Researcher: A binder has to make a patch of protein surface give up its water, repaying the cost with close packing and well-placed polar groups. Here that surface belongs to a thioredoxin family protein from Gammaproteobacteria, and the binder is a 67-residue minibinder.

The target sequence is: MPIIKHLDQQSFTEALFNPEQQGQIAIIYFSASWCQPCKNMQPIFEQLPLYLDSSAINFGIVDIAQSPTLAPMYGIKSVPSIALFNDSRLVAIVAGEVSLQHAITKIRSALPID

The starting binder is: MSLRETLILIAILINAIPYKKEWSKNSKDPEEKRQLAKIIRRLMRELAEAMRLYARKAAGGDDDDDN

Folding the sequences together gives this model.
């Protein structure tokens, strides 16, 4: 089962940039401890590796209080948000509280994964 | 931390602070507003420290620390 890492500034960079792999896919959940919708969305996010080909995907969680500059760098204006990265570039954001199927559909439409 | 790296940090902080202020202004959750205020104060302290470090390095010549 793939590991979902809780990311800080340094490990966030490592999740997006692997010098040994080009075209790295990262799916990063932006959250905050005070955010009740984030509590509802986190188990949905944590199920994603079961439904996606997760062997080539880095999954991570960012707490916006612990790493406060990351959301502004990518134009993320609210939590919860799932940020989709392909080759170190943000390609889409799944904002808000959504169903598992909605999240999977949006992710498959935005990333080169089956 | 090199002079170039210090400038990059300053630029990141200068961009992040007004972004978080706008996030807080638009929030309807009082607890979120309070937490964002704490974050903004921390970012402003970090910016002040980075600016002091930059001024020291610029006045003292080059200190290229790659570690």
């Amino acid at each position: 089962m793939p590991i979902i890492k809780h990311l800080d500034q340094q490990s966030f960079t490592e999740a997006l940039f692997n010098p040994e792999q080009q075209g790295q896919i990262a799916i990063i959940y932006f959250s905050a401890s005070w955010c009740q919708p984030c509590k509802n969305m986190q188990p949905i996010f944590e199920q994603l590796p079961l439904y996606l080909d997760s062997s080539a995907i880095n999954f991570g969680i960012v707490d916006i209080a612990q790493s406060p500059t990351l959301a502004p760098m990518y134009g993320i204006k609210s939590v919860p948000s799932i940020a989709l990265f392909n080759d170190s570039r943000l390609v889409a954001i799944v904002a808000g509280e959504v169903s598992l199927q909605h999240a999977i559909t949006k992710i498959r439409s935005a990333l080169p994964i089956d | 931390m090199s002079l170039r790296e210090t400038l990059i940090l300053i630029a990141i902080l200068i961009n992040a602070i007004p972004y978080k202020k706008e996030w807080s202004k638009n929030s309807k959750d009082p607890e979120e507003k309070r937490q964002l205020a704490k974050i903004i104060r921390r970012l402003m302290r970090e910016l002040a420290e980075a600016m002091r470090l930059y001024a020291r390095k610029a006045a003292g010549g080059d200190d290229d620390d790659d570690n």

Modeller: Every structure and binding outcome we discuss is computed rather than measured. The starting binder, our first baseline, has no reliable predicted position on the target.

Researcher: Is binding diminished when the binder carries p.Trp23Tyr and p.Ile39Phe?

Modeller: Yes, predicted binding is diminished, and the baseline stays. Helix 1 gets a smaller aromatic side chain and helix 2 a bulkier hydrophobic one, but neither design docks convincingly, so contacts cannot explain the decline.

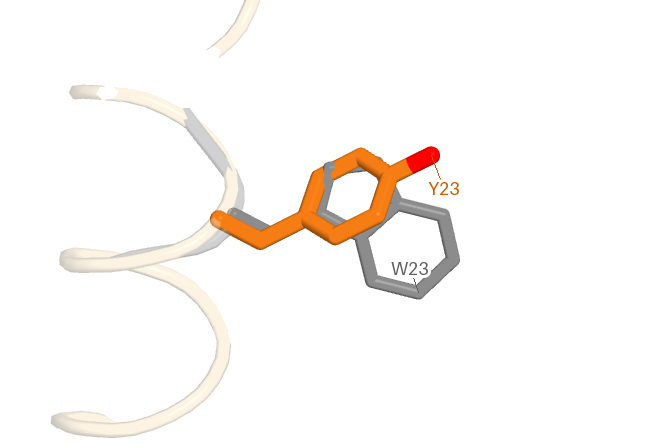
The p.Trp23Tyr site, with the old binder laid onto the new pose, the old side chain gray and the new orange; target residues, blue in close-ups, are too distant to appear. Here and below, any dashes link polar atoms that lie close in one sampled model; a bond that most other predictions lack is treated as absent in the text.

Researcher: How does p.Lys38Ala alter recognition of the target?

Modeller: Predicted recognition worsens, so Lys38 stays. Helix 2 loses a long, positively charged side chain, but without a dependable pose the cause is unclear.

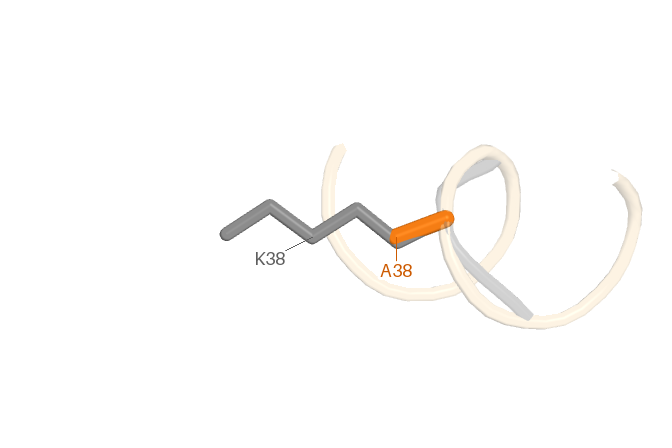
The p.Lys38Ala site, with the old binder laid onto the new pose and no target residue near enough to draw.

Researcher: Does p.Trp23Tyr with p.Leu43Tyr reduce the binder's hold?

Modeller: Yes, the modelled hold is reduced, and both are dropped. Adding a tyrosine to each helix leaves the placement uncertain, and neither substitution can be blamed alone.

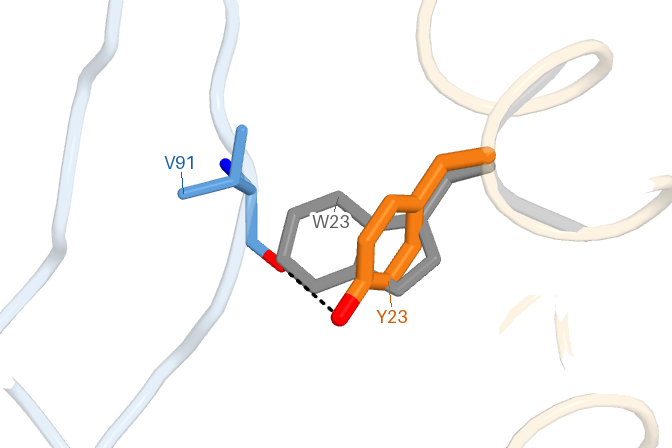
The p.Trp23Tyr site near target Val91, with the old binder laid onto the new pose.

Researcher: Does p.Lys20Phe make the binder stickier?

Modeller: Yes, it is predicted to be far stickier, and becomes the baseline. A credible pose emerges, with Phe20 on helix 1 lying against target Pro68 and Pro72. Proline rings offer nonpolar faces, which probably suit an aromatic ring better than a flexible, charged lysine.

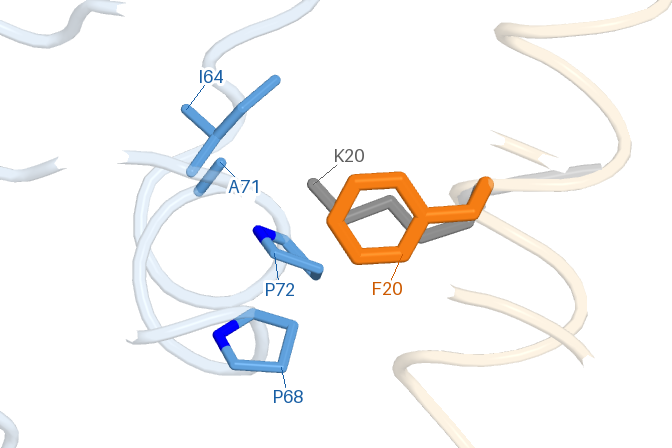
The p.Lys20Phe site with target Ile64, Pro68, Ala71 and Pro72.

Researcher: Is binding lost with p.Ala16Lys?

Modeller: Yes, predicted binding declines sharply, so Ala16 stays. Either side chain on helix 1 touches target Pro72, and binder Tyr19 even gains contact with target Ala71 and a hydrogen bond to the target's Lys77 backbone. My inference is that a long, charged residue fits this nonpolar spot poorly.

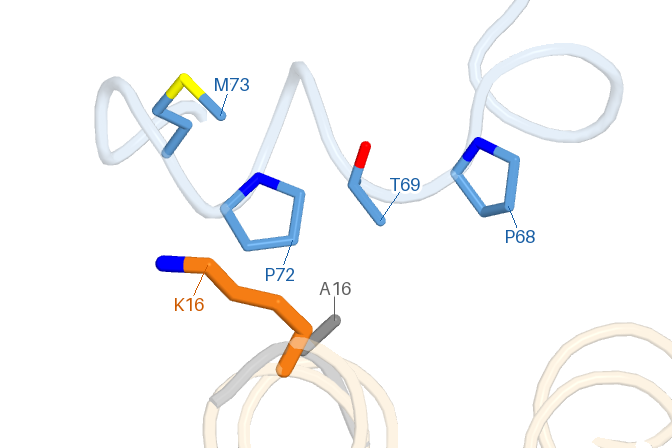
The p.Ala16Lys site with target Pro68, Thr69, Pro72 and Met73.

Researcher: Is binding diminished in the p.Tyr19Ile design?

Modeller: No, predicted binding is enhanced, making this the baseline. Tyr19 on helix 1 touches target Pro72, Gly75, Ile76 and Lys77, and hydrogen-bonds to the backbone of Gly75 and Ile76. Isoleucine keeps only Pro72, so the contacts do not explain the gain. Perhaps those bonds fail to repay the cost of stripping water from the hydroxyl.

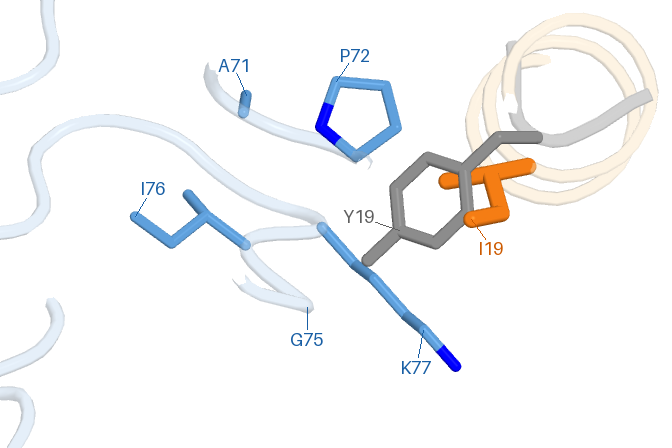
The p.Tyr19Ile site with target Pro72, Gly75, Ile76 and Lys77.

Researcher: How do p.Gln35Lys and p.Arg42Pro together alter recognition?

Modeller: Computed recognition worsens greatly, and neither is kept. On helix 2, position 35 still meets target Trp34, but position 42 loses its contact with target Pro68 and its hydrogen bond to the target's Ala65 backbone. Binder Ile19 and Ile39 gain target Lys77 and Trp34 respectively, while binder Ile12 leaves target Met73. Proline may distort the helix, though its effect is not isolated.

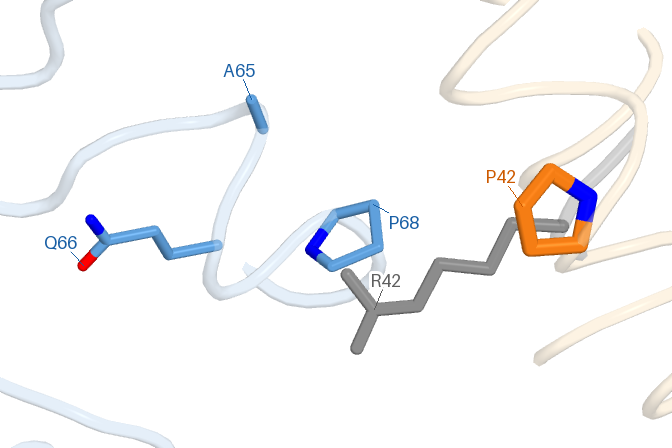
The p.Arg42Pro site with target Ala65, Gln66 and Pro68.

Researcher: Does p.Arg42Glu loosen the hold?

Modeller: No, the predicted hold is about the same, and the baseline stands. Glutamate gives up arginine's contacts with target Ala65 and Pro68, suggesting that they contribute little and that their loss alone does not explain the previous design.

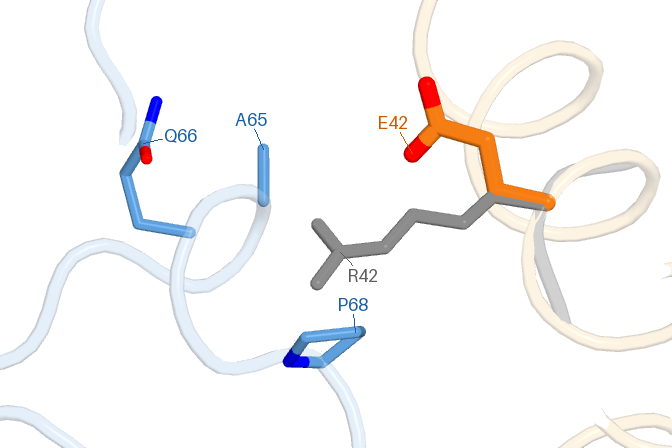
The p.Arg42Glu site with target Ala65, Gln66 and Pro68.

Researcher: Does p.Glu32Leu make the binder stickier?

Modeller: No, it is modelled as far less sticky, so Glu32 stays. Both residues rest against target Trp34 from helix 2, but binder Trp23 loses contact with target Lys77. Glutamate may help orient the binder through its charge, something leucine cannot do.

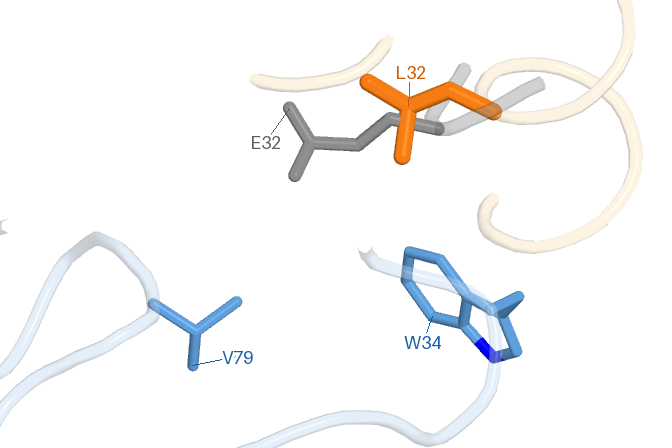
The p.Glu32Leu site with target Trp34 and Val79.

Researcher: Is binding lost with p.Phe20Arg plus p.Glu32Ile?

Modeller: Yes, predicted binding falls steeply, and both are discarded. The baseline sets Phe20 against target Pro68 and Pro72, and Glu32 against target Trp34, whereas this design cannot be placed reliably. Either substitution could be responsible, since one returns a positive charge to position 20 and the other again makes position 32 hydrophobic.

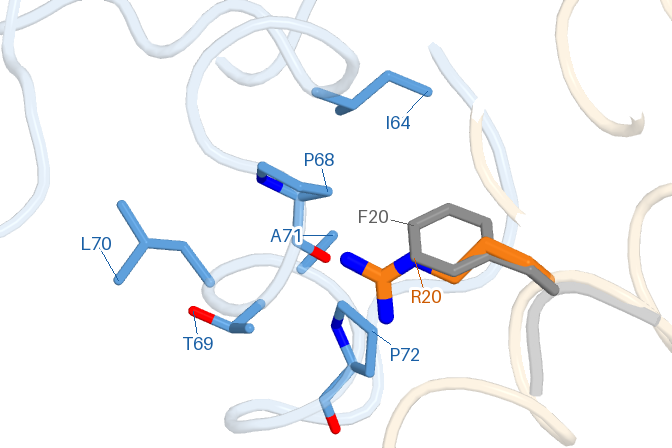
The p.Phe20Arg site, with the variant laid onto the earlier pose, near target Ile64 and Pro68 through Pro72.

Researcher: Is binding diminished with p.Leu13Phe?

Modeller: No, predicted binding is essentially undiminished, though no better, so Leu13 remains. On helix 1, leucine only grazes target Thr69, while phenylalanine sits against it. Fuller contact with this small, partly polar residue apparently adds little.

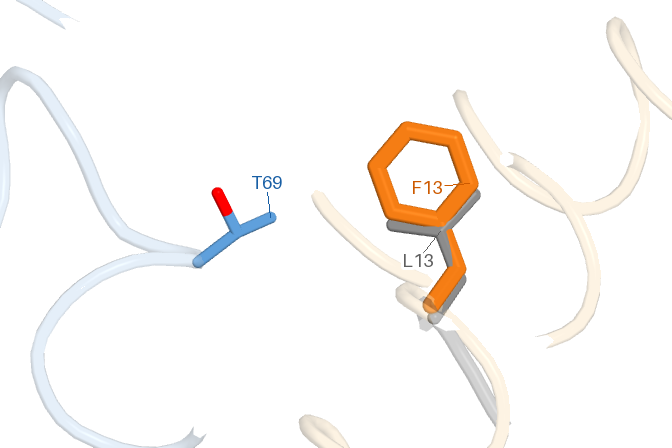
The p.Leu13Phe site with target Thr69.

Researcher: How do p.Ile19Phe and p.Phe20Tyr alter recognition?

Modeller: Predicted recognition improves, and both enter the baseline. Where Ile19 reaches only target Pro72, Phe19 also covers Ala71, Gly75, Ile76 and Lys77, regaining aromatic reach without the earlier tyrosine's hydroxyl. Binder Tyr20 keeps both target prolines and adds a hydrogen bond to the Pro68 backbone. Either substitution, or both, could supply the gain.

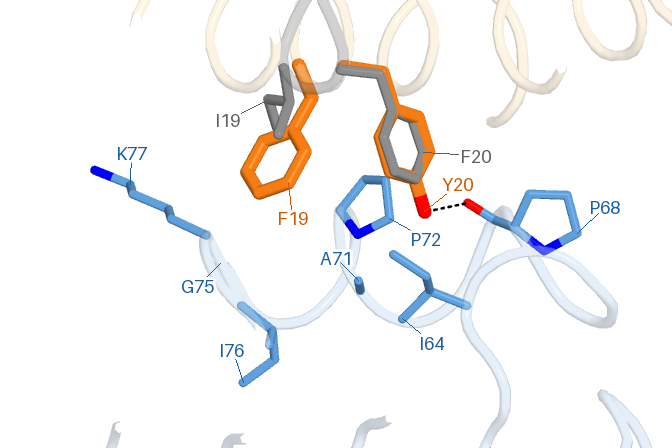
The p.Ile19Phe and p.Phe20Tyr sites with target Pro68, Ala71, Pro72 and Gly75 through Lys77.

Researcher: Does p.Arg42Leu reduce the hold?

Modeller: No, the computed hold is practically unaffected, and Arg42 stays. Leucine loses the hydrogen bond to target Ala65 and merely brushes target Pro68. As with glutamate, a helix-compatible replacement seems sufficient.

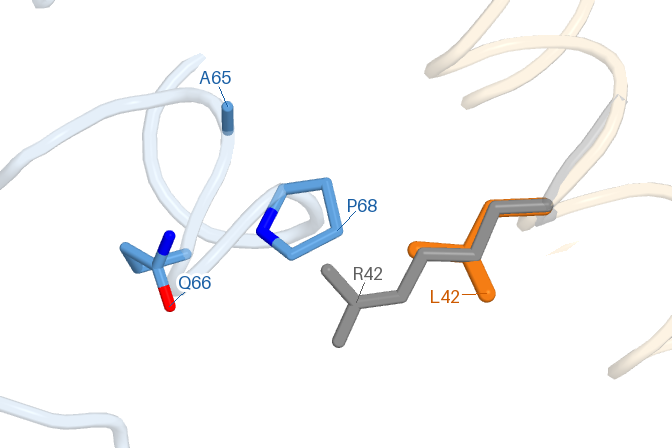
The p.Arg42Leu site with target Ala65, Gln66 and Pro68.

Researcher: Does p.Glu49Lys make the binder stickier?

Modeller: No, it is predicted to be about equally sticky, and is not carried forward. Neither residue at this helix 2 position makes lasting contact with the target, which probably explains why reversing the charge matters little.

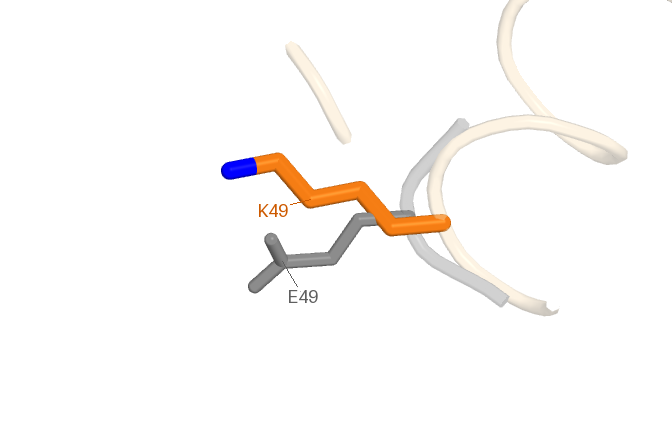
The p.Glu49Lys site, with no target residue close enough to show.

Researcher: Is binding lost with p.Thr6Val?

Modeller: No, predicted binding is preserved at about the same level, and the baseline stands. A methyl replaces a hydroxyl early in helix 1, where neither side chain consistently reaches the target.

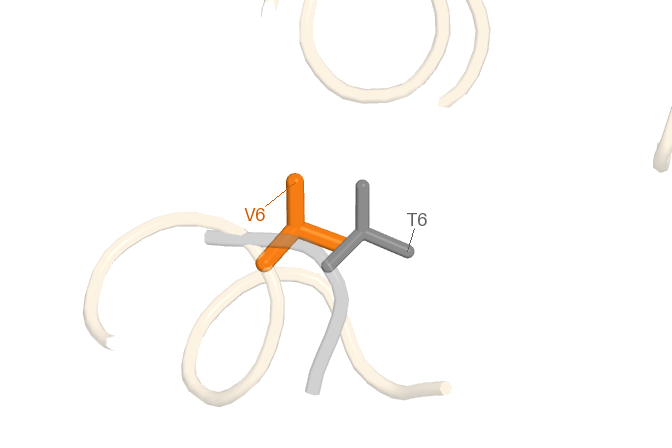
The p.Thr6Val site, with no target residue within drawing range.

Researcher: Is binding diminished in the p.Trp23Asn design?

Modeller: Yes, predicted binding is diminished, so Trp23 stays. From helix 1, tryptophan spans target Ile64, Lys77, Ser78 and Val79, while asparagine scarcely reaches Lys77. Binder Phe19 also loses target Gly75, although binder Arg42 gains a hydrogen bond to the target's Gln66 backbone. A small amide probably cannot replace the broad ring over these loops.

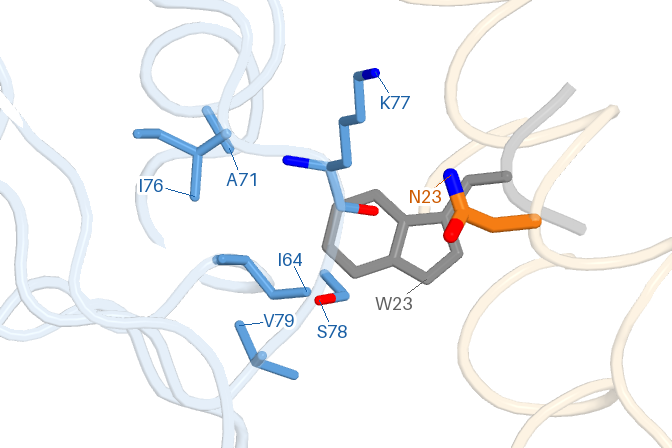
The p.Trp23Asn site with target Ile64, Lys77, Ser78 and Val79.

Researcher: Which design is best overall?

Modeller: The one with p.Tyr19Phe and p.Lys20Tyr relative to the start. It is predicted to bind far better than the starting binder, with a confidently modelled interface.

Its sequence is: MSLRETLILIAILINAIPFYKEWSKNSKDPEEKRQLAKIIRRLMRELAEAMRLYARKAAGGDDDDDN

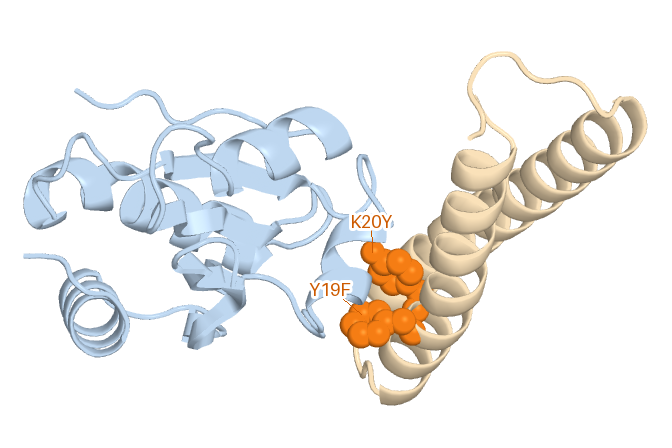
The whole final complex, with the target pale blue, the binder pale orange and the side chains from p.Tyr19Phe and p.Lys20Tyr as orange spheres.

Researcher: What does this target want from a binder?

Modeller: The predictions favor an aromatic face on helix 1: phenylalanine or tyrosine at 20 against target Pro68 and Pro72, tryptophan at 23 across the neighboring loops, and a nonpolar residue at 19, with phenylalanine supported only alongside Tyr20. They also favor small Ala16 against target Pro72 and, on helix 2, Glu32 beside target Trp34. Binder Ile12, Gln35, Ile39 and Leu43 contribute contacts too, but their individual requirements are untested. Positions 6, 13, 42 and 49 tolerate the single substitutions tried.

The predictions argue against long, positively charged residues at 16 or 20, a hydrophobic replacement at 32, a small polar residue at 23 and, less certainly, proline within helix 2. They favor matching each side chain to the surface it meets over simply adding contacts or hydrogen bonds.